# Substitutions in a minibinder against an ESAT-6-like protein

A lone tryptophan sits in the loop between the helices of an ESAT-6-like protein from Pseudonocardiaceae. It marks one end of the site on this target, a long hydrophobic strip bordered by polar and charged residues. The binder is a 63-residue minibinder with two helices. All structures and outcomes here are computed predictions, untested by experiment.

Target sequence: MAGFQTGAPELRTAAGEMVNTNTELQGTLRNLANEVQAVSGMWKGQAEAAFQQLMTRFQEDAAKLNESLMNISEAVTGSADAYEQQEEDAAQSVSAIQNMLG

Starting binder: MSKEELKKEIEEALNILNNDIEEAEEAIDEFSESGEEGMAFILREILGIFKKYKKALEKLLKL

Here is the predicted structure of the unmutated complex.
């Protein structure tokens, strides 16, 4: 992994993309479940059963993905914050040395 | 979370997505072949989101 070449903005961008995509997934599956419920009876028997089983599976997996995303996002966000603090500390140290020399 | 633990979490999420993508693609073919175009359309929308999620995780794994 090339972590040394990645800065805090790139980490925040990647985390943001994941959060946005996860939000889209959760919302889409929730809206779809509501729409299927609202038009119950429009589906053909065996096709309806197969579709409902697949949607149940996707909803379960979406919940697992949401849990994983929360863990990943927290880890990535924490790393980005730590990286930005290191850059600020380094800049302040240089300024302090320059002042002492002036 | 350690770097190894983060990588494992990402890889587990990718495994879920790869499995769901495969199942969605198979279901799309089956529903299309049986004339259930509405169901196939819905699954194509979901498949697109799964693929976006996968791409985002793969990008993060390379960082």
């Amino acid at each position: 992994m090339a972590g040394f070449q990645t800065g805090a903005p790139e980490l925040r961008t990647a985390a943001g993309e994941m959060v946005n995509t996860n939000t889209e997934l959760q919302g889409t599956l929730r809206n779809l479940a509501n729409e299927v419920q609202a038009v119950s009876g429009m589906w053909k028997g065996q096709a309806e059963a197969a579709f409902q089983q697949l949607m149940t599976r996707f909803q379960e997996d979406a919940a697992k993905l949401n849990e994983s995303l929360m863990n990943i996002s927290e880890a990535v966000t924490g790393s980005a914050d730590a990286y930005e603090q290191q850059e600020e500390d380094a800049a302040q140290s240089v300024s302090a040395i320059q002042n002492m020399l002036g | 979370m350690s770097k190894e633990e983060l990588k494992k979490e990402i890889e587990e999420a990718l495994n879920i997505l790869n499995n769901d993508i495969e199942e969605a693609e198979e279901a799309i073919d089956e529903f299309s072949e049986s004339g259930e175009e509405g169901m196939a359309f819905i699954l194509r929308e979901i498949l697109g989101i799964f693929k976006k999620y996968k791409k985002a995780l793969e990008k993060l794994l390379k960082l």

Each trial alters the incumbent, the best design so far, and is compared with it. Substitutions are always in the binder and carry forward only when the variant becomes the incumbent.

## Trial 1: Asn15Ser and Ile49Val

Asn15, on the binder's first helix, has no stable contact with the target. Ile49, on the second, lies against target Glu24, Leu25 and Thr28.

The variant comes out about level in the prediction, so the starting design stays. Ser15 is likewise unengaged, and Val49 keeps the same partners, suggesting that isoleucine's extra carbon adds little.

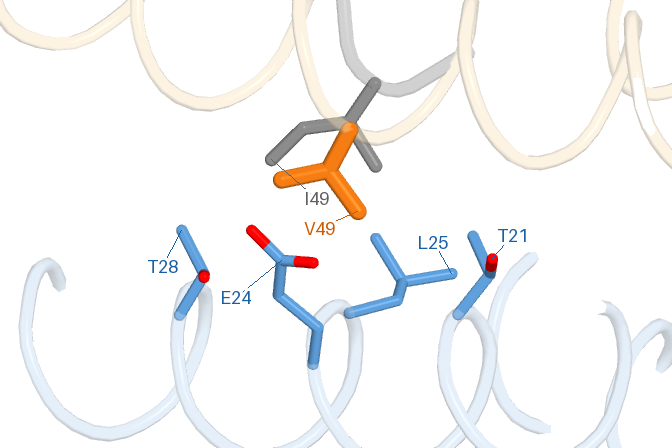
Ile49Val with target Thr21, Glu24, Leu25 and Thr28, showing the old side chain in gray, the new in orange and target residues in blue. Dashes in these pictures mark polar contacts in a single prediction; the text goes by what most predictions agree on, which may be fewer bonds.

## Trial 2: Leu43Arg and Leu57Lys

On the second helix, binder Leu43 touches target Phe51 and Leu54, while binder Leu57 meets target Met18.

The prediction puts this pair far behind. No reliable binding pose emerges, so new contacts cannot be read. Burying charge against hydrophobic residues is a plausible cost, though either substitution could be responsible.

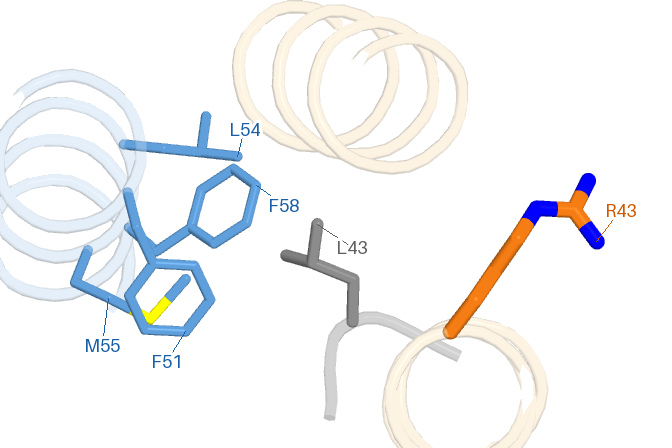
Leu43Arg, superimposed on the earlier design's pose, with target Phe51, Leu54, Met55 and Phe58.

## Trial 3: Asp20Phe

Binder Asp20, on the first helix, touches target Phe58 and Asp61, bringing two negative charges close together.

This variant comes out behind. Phe20 removes the repulsion and still meets target Phe58, but binder Ala24 loses that partner and binder Leu60 loses target Met18. A bulky ring may fit poorly at this partly polar spot, outweighing any electrostatic relief.

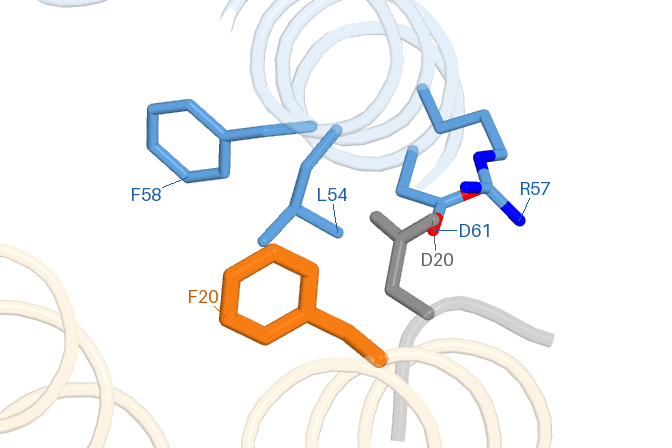
Asp20Phe with target Leu54, Arg57, Phe58 and Asp61.

## Trial 4: Ala13Leu, Asp20Leu, Met39Leu and Lys59Arg

On the binder's first helix, Ala13 grazes target Leu65 and Ser68, and Asp20 adjoins target Phe58 and Asp61. On its second, Met39 touches target Trp43, Ala47 and Phe51, and Lys59 forms a salt bridge with target Glu17.

The set falls far behind in the prediction. Leu13 reaches target Ile72, and Leu20 and Arg59 keep their predecessors' partners, but Leu39 retains only the tryptophan. Binder Glu9 also loses its hydrogen bonds to target Ser68 and Asn71. Thinner packing near the loop and removal of the aspartate are possible causes.

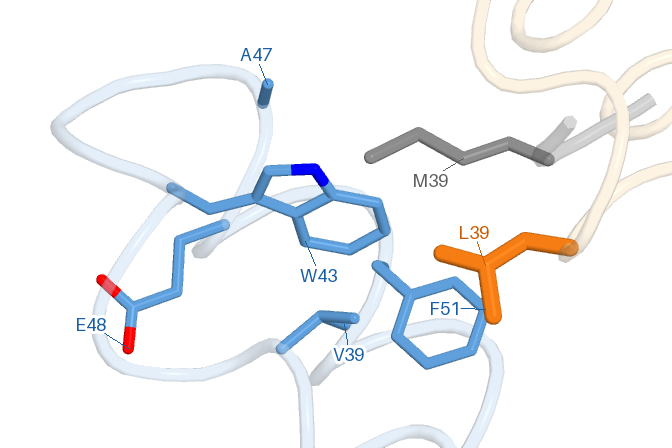
Met39Leu with target Val39, Trp43, Ala47, Glu48 and Phe51.

## Trial 5: Ala13Met, Glu23Ala, Met39Phe and Ala56Lys

Binder Ala13 skims target Leu65 and Ser68, while Glu23, on the same helix, forms a salt bridge with target Arg57. On the binder's second helix, Met39 meets target Trp43, Ala47 and Phe51, and Ala56 meets target Met18.

This combination comes out ahead in the prediction and becomes the incumbent. Met13 rests against target Leu65, Ser68 and Leu69. Phe39 adds target Val36 and Glu48 to the old contacts, and Lys56 adds a hydrogen bond to target Thr21. Ala23 gives up the salt bridge, but target Arg57 now pairs with binder Asp20 and shares a backbone hydrogen bond with binder Asn19.

Fuller packing and rearranged polar contacts probably outweigh losses elsewhere, such as that between binder Leu17 and target Leu65. No single substitution can take the credit.

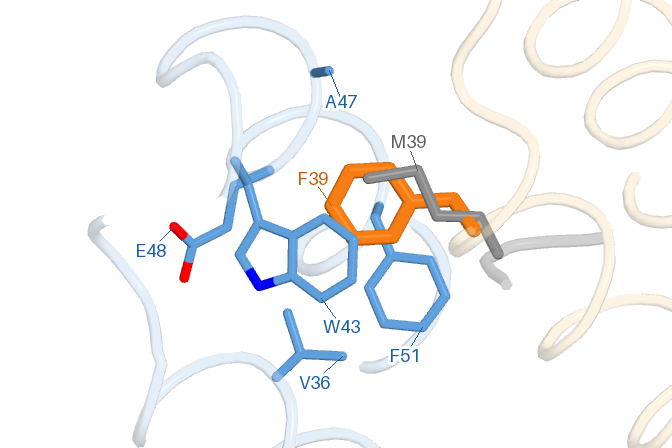
Met39Phe with target Val36, Trp43, Ala47, Glu48 and Phe51.

## Trial 6: Ile42Met

Binder Ile42, on the second helix, sits against target Leu32 and Phe51.

Methionine comes out ahead, giving a new incumbent. It keeps both partners and extends to target Val36 and Trp43, while binder Leu17 regains target Leu65. Because the substitution is made alone, the predicted gain belongs to it. A longer, unbranched side chain apparently reaches hydrophobic surface that isoleucine leaves uncovered.

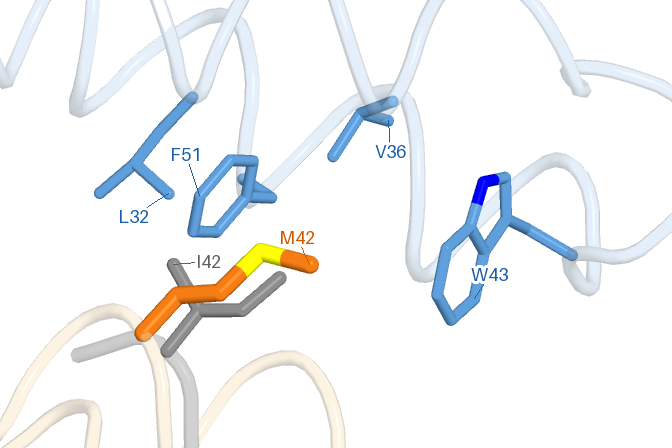
Ile42Met with target Leu32, Val36, Trp43 and Phe51.

## Trial 7: Leu17Lys and Lys52Phe

Binder Leu17 touches target Leu65 from the first helix. From the second, binder Lys52 makes a salt bridge with target Glu24.

In the prediction, the pair lands behind. Lys17 only brushes target Leu25 and Leu65, and Phe52 hardly reaches target Thr21. Both seem mismatched: one brings charge to hydrophobic surface, and the other removes a complementary charge from the border.

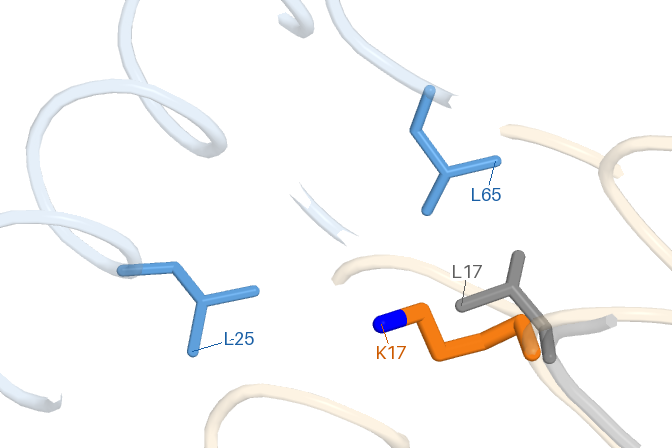
Leu17Lys with target Leu25 and Leu65.

## Trial 8: Lys3Arg

Binder Lys3, early in the first helix, makes no lasting contact with the target.

The result is roughly a tie, and the incumbent stays. Arg3 finds no steady partner either, and although binder Lys56 loses its packing against target Glu17, this charge-preserving swap seems to matter little.

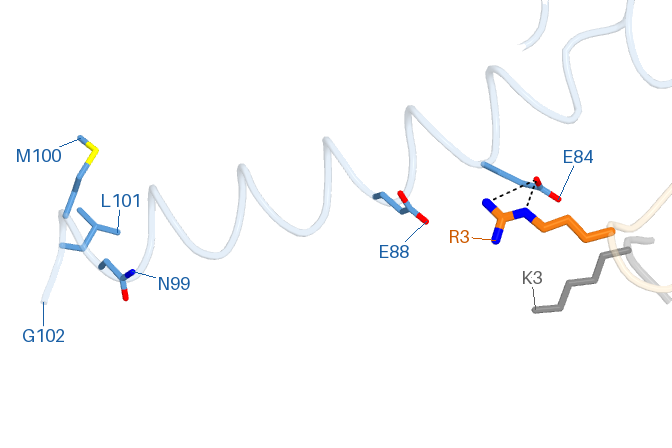
Lys3Arg with target Glu84, Glu88 and Asn99 through Gly102.

## Trial 9: Ile16His, Asp20Asn, Tyr53Leu and Lys56Asn

Binder Ile16 touches target Asp61 and Leu65. Binder Asp20 and Lys56 form salt bridges with target Arg57 and Glu17, respectively. Binder Tyr53, on the second helix, spans target Met18, Thr21, Asn22, Leu25 and Leu65, hydrogen bonding to the asparagine.

Together the substitutions come out behind. His16 has no stable contact, and Leu53 loses the hydrogen bond along with target Met18 and Leu25. Both salt bridges disappear, although Asn20 hydrogen bonds to target Arg57 and Asp61, and Asn56 touches target Met18. The cost may be spread over several positions.

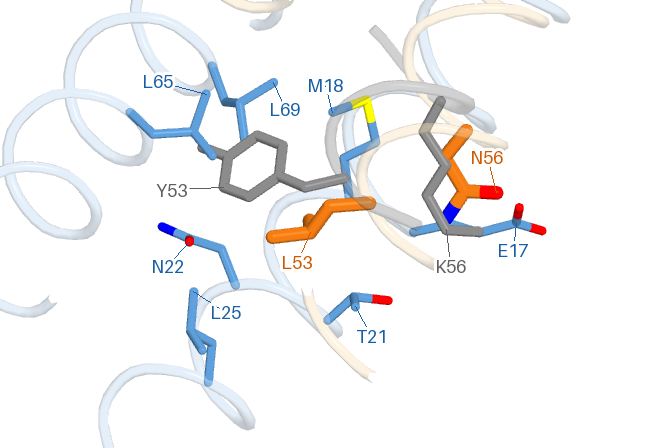
Tyr53Leu and Lys56Asn with target Glu17, Met18, Thr21, Asn22, Leu25 and Leu65.

## Trial 10: Glu9Thr

Binder Glu9, on the first helix, hydrogen bonds to target Ser68 and Asn71 and leans on target Ile72.

Threonine comes out about even in the prediction and is not kept. It retains only the contact with target Ile72. The lost hydrogen bonds may be worth little, as often happens where water can replace them.

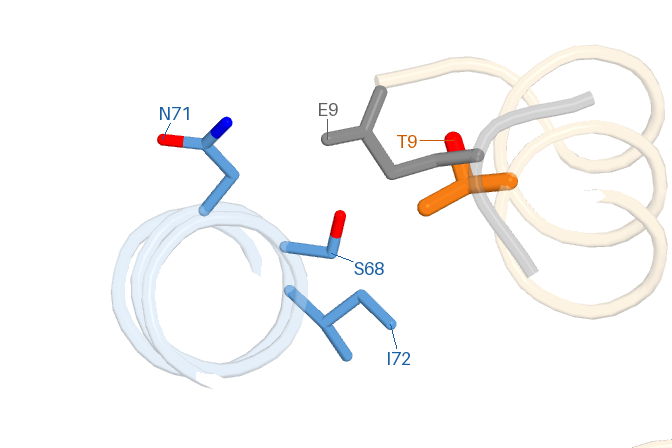
Glu9Thr with target Ser68, Asn71 and Ile72.

## Trial 11: Ile46Phe

Binder Ile46, midway along the second helix, nestles among target Leu29, Leu32, Met55 and Phe58.

The variant comes out far behind. Phe46 keeps all those neighbors and adds target Thr28, but binder Ala23 loses target Phe58 and binder Phe39 loses target Val36. The contacts alone hardly explain so large a drop. Perhaps the ring overfills its space and disturbs the surrounding fit.

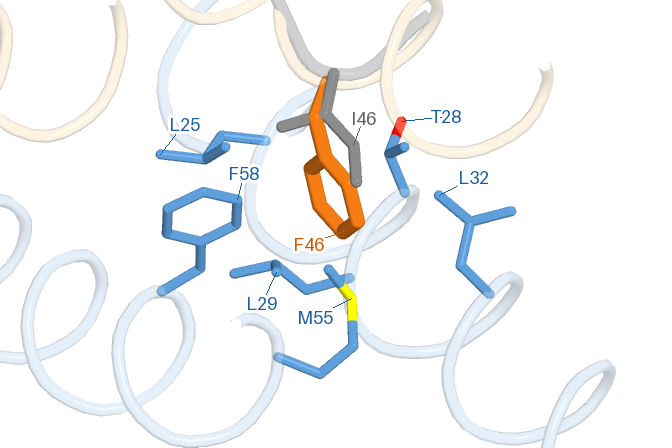
Ile46Phe with target Leu25, Thr28, Leu29, Leu32, Met55 and Phe58.

## Trial 12: Glu45Ile, Ile46Glu, Tyr53Asp and Leu63Tyr

Binder Glu45 touches target Thr28, and neighboring Ile46 sits among target Leu29, Leu32, Met55 and Phe58. Binder Tyr53 covers the patch around target Asn22, while the binder's last residue, Leu63, meets target Glu10 and Leu11.

The prediction leaves this set far behind. Glu46 loses target Met55 and Phe58, and Asp53 keeps only target Thr21. Ile45 grazes target Thr28, while Tyr63 preserves the leucine's partners. Placing acids on the hydrophobic strip is the likeliest cause.

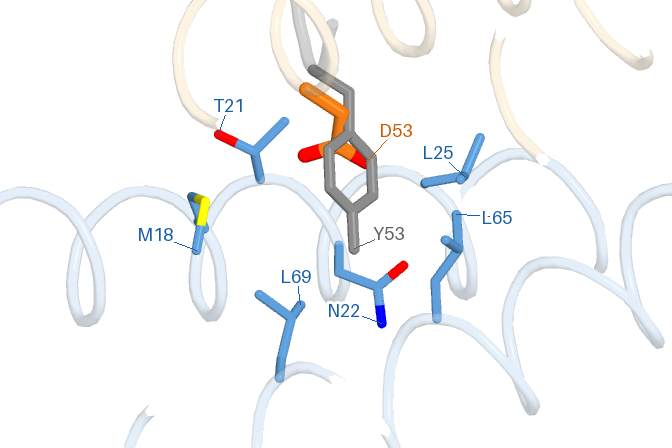
Tyr53Asp with target Met18, Thr21, Asn22, Leu25, Leu65 and Leu69.

## Trial 13: Ala27Trp and Leu43Phe

Binder Ala27, on the first helix, just reaches target Leu54. Binder Leu43 rests against target Phe51 and Leu54.

This variant finishes behind the incumbent. Trp27 engages target Ala50 and Leu54, and Phe43 adds target Met55 and Phe58. However, binder Ala24 and Phe31 lose target Phe58 and Ala47, respectively. The larger rings may gain their contacts by displacing their neighbors.

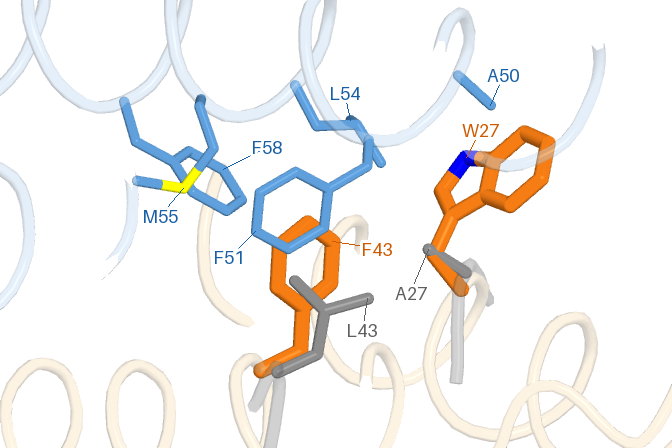
Leu43Phe and Ala27Trp with target Ala50, Phe51, Leu54, Met55 and Phe58.

## Trial 14: Leu57Phe and Leu63Val

Binder Leu57 touches target Met18, and binder Leu63 lies against target Glu10 and Leu11.

The pair comes out behind in the prediction. Phe57 adds target Leu69, but Val63 has no steady partner. Crowding by the ring, loss of the terminal contact, or both could account for this.

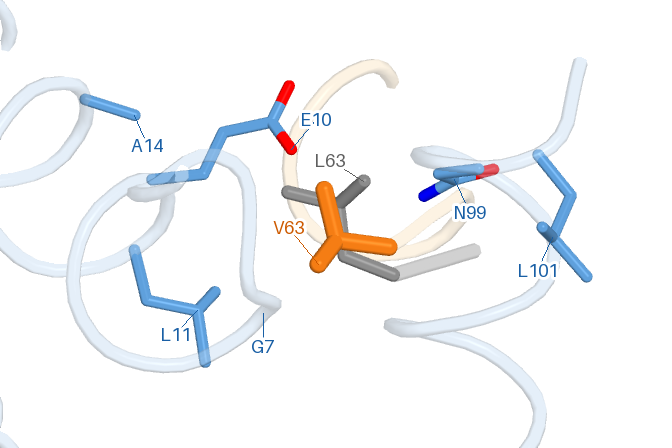
Leu63Val with target residues including Gly7, Glu10, Leu11 and Ala14.

## Trial 15: Glu9Ile

Binder Glu9 touches target Ile72 and hydrogen bonds to target Ser68 and Asn71.

The prediction is essentially level, leaving the incumbent in place. Like threonine, isoleucine keeps only target Ile72, strengthening the inference that these hydrogen bonds are dispensable.

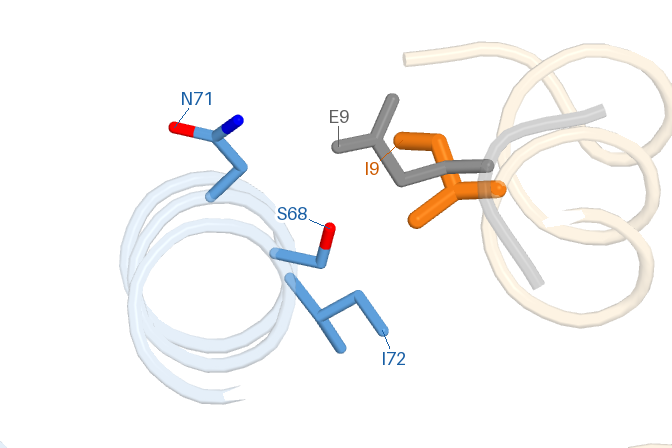
Glu9Ile with target Ser68, Asn71 and Ile72.

## Trial 16: Leu57Val and Leu60Ala

Near the end of the second helix, binder Leu57 meets target Met18 and binder Leu60 meets target Leu11.

This pair comes out ahead in the prediction and becomes the incumbent. Val57 and Ala60 both touch target Met18, while binder Leu6 picks up target Leu11. Binder Lys56 trades its salt bridge with target Glu17 for a hydrogen bond to target Thr21. Smaller side chains may let this end settle more comfortably, though their separate effects are unknown.

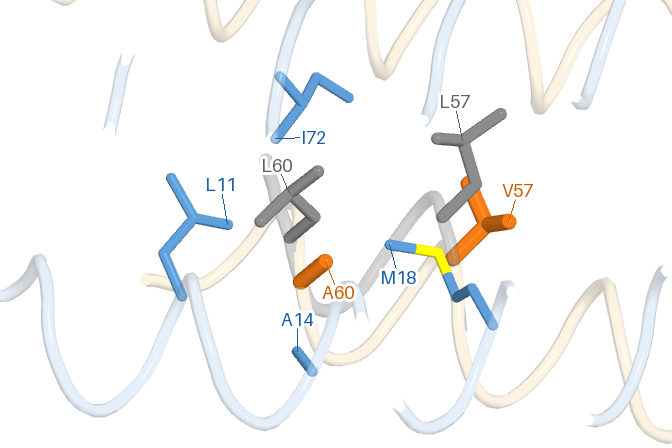
Leu60Ala and Leu57Val with target Leu11, Ala14, Met18 and Ile72.

## The final design

The best design comes from trial 16 and carries Ala13Met, Glu23Ala, Met39Phe, Ile42Met, Ala56Lys, Leu57Val and Leu60Ala. It comes out far ahead of the start, with a confidently predicted interface.

Final binder: MSKEELKKEIEEMLNILNNDIEAAEEAIDEFSESGEEGFAFMLREILGIFKKYKKKVEKALKL

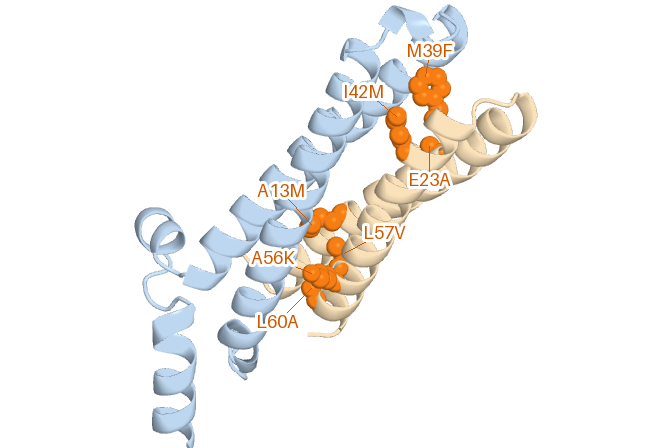
The whole final complex, with the target pale blue, the binder pale orange and side chains that differ from the start as orange spheres.

## What this target wants from a binder

The predictions favor a hydrophobic face with side chains sized to each part of the strip. Near target Trp43 and Phe51, they favor reach: methionine at binder position 42 has the clearest support, and phenylalanine at 39 belongs to a winning combination. So does binder Met13, beside target Leu65 and Leu69.

In the middle, the favored binder keeps aliphatic Leu43 and Ile46, followed by Tyr53, which combines broad packing with a hydrogen bond to target Asn22. Near target Met18, the smaller binder pair Val57 and Ala60 is preferred to two leucines. Along the borders, binder Asp20 and Lys52 complement target Arg57 and Glu24, and every variant replacing either falls behind. Binder positions 3, 9, 15 and 49 tolerate the substitutions tried.

The predictions disfavor phenylalanine at binder positions 20 and 46. Combined substitutions also argue against new charges on the hydrophobic face, at 17, 43, 46, 53 and 57, and against paired large rings at 27 and 43. On this target, a side chain that touches more residues does not necessarily improve predicted binding.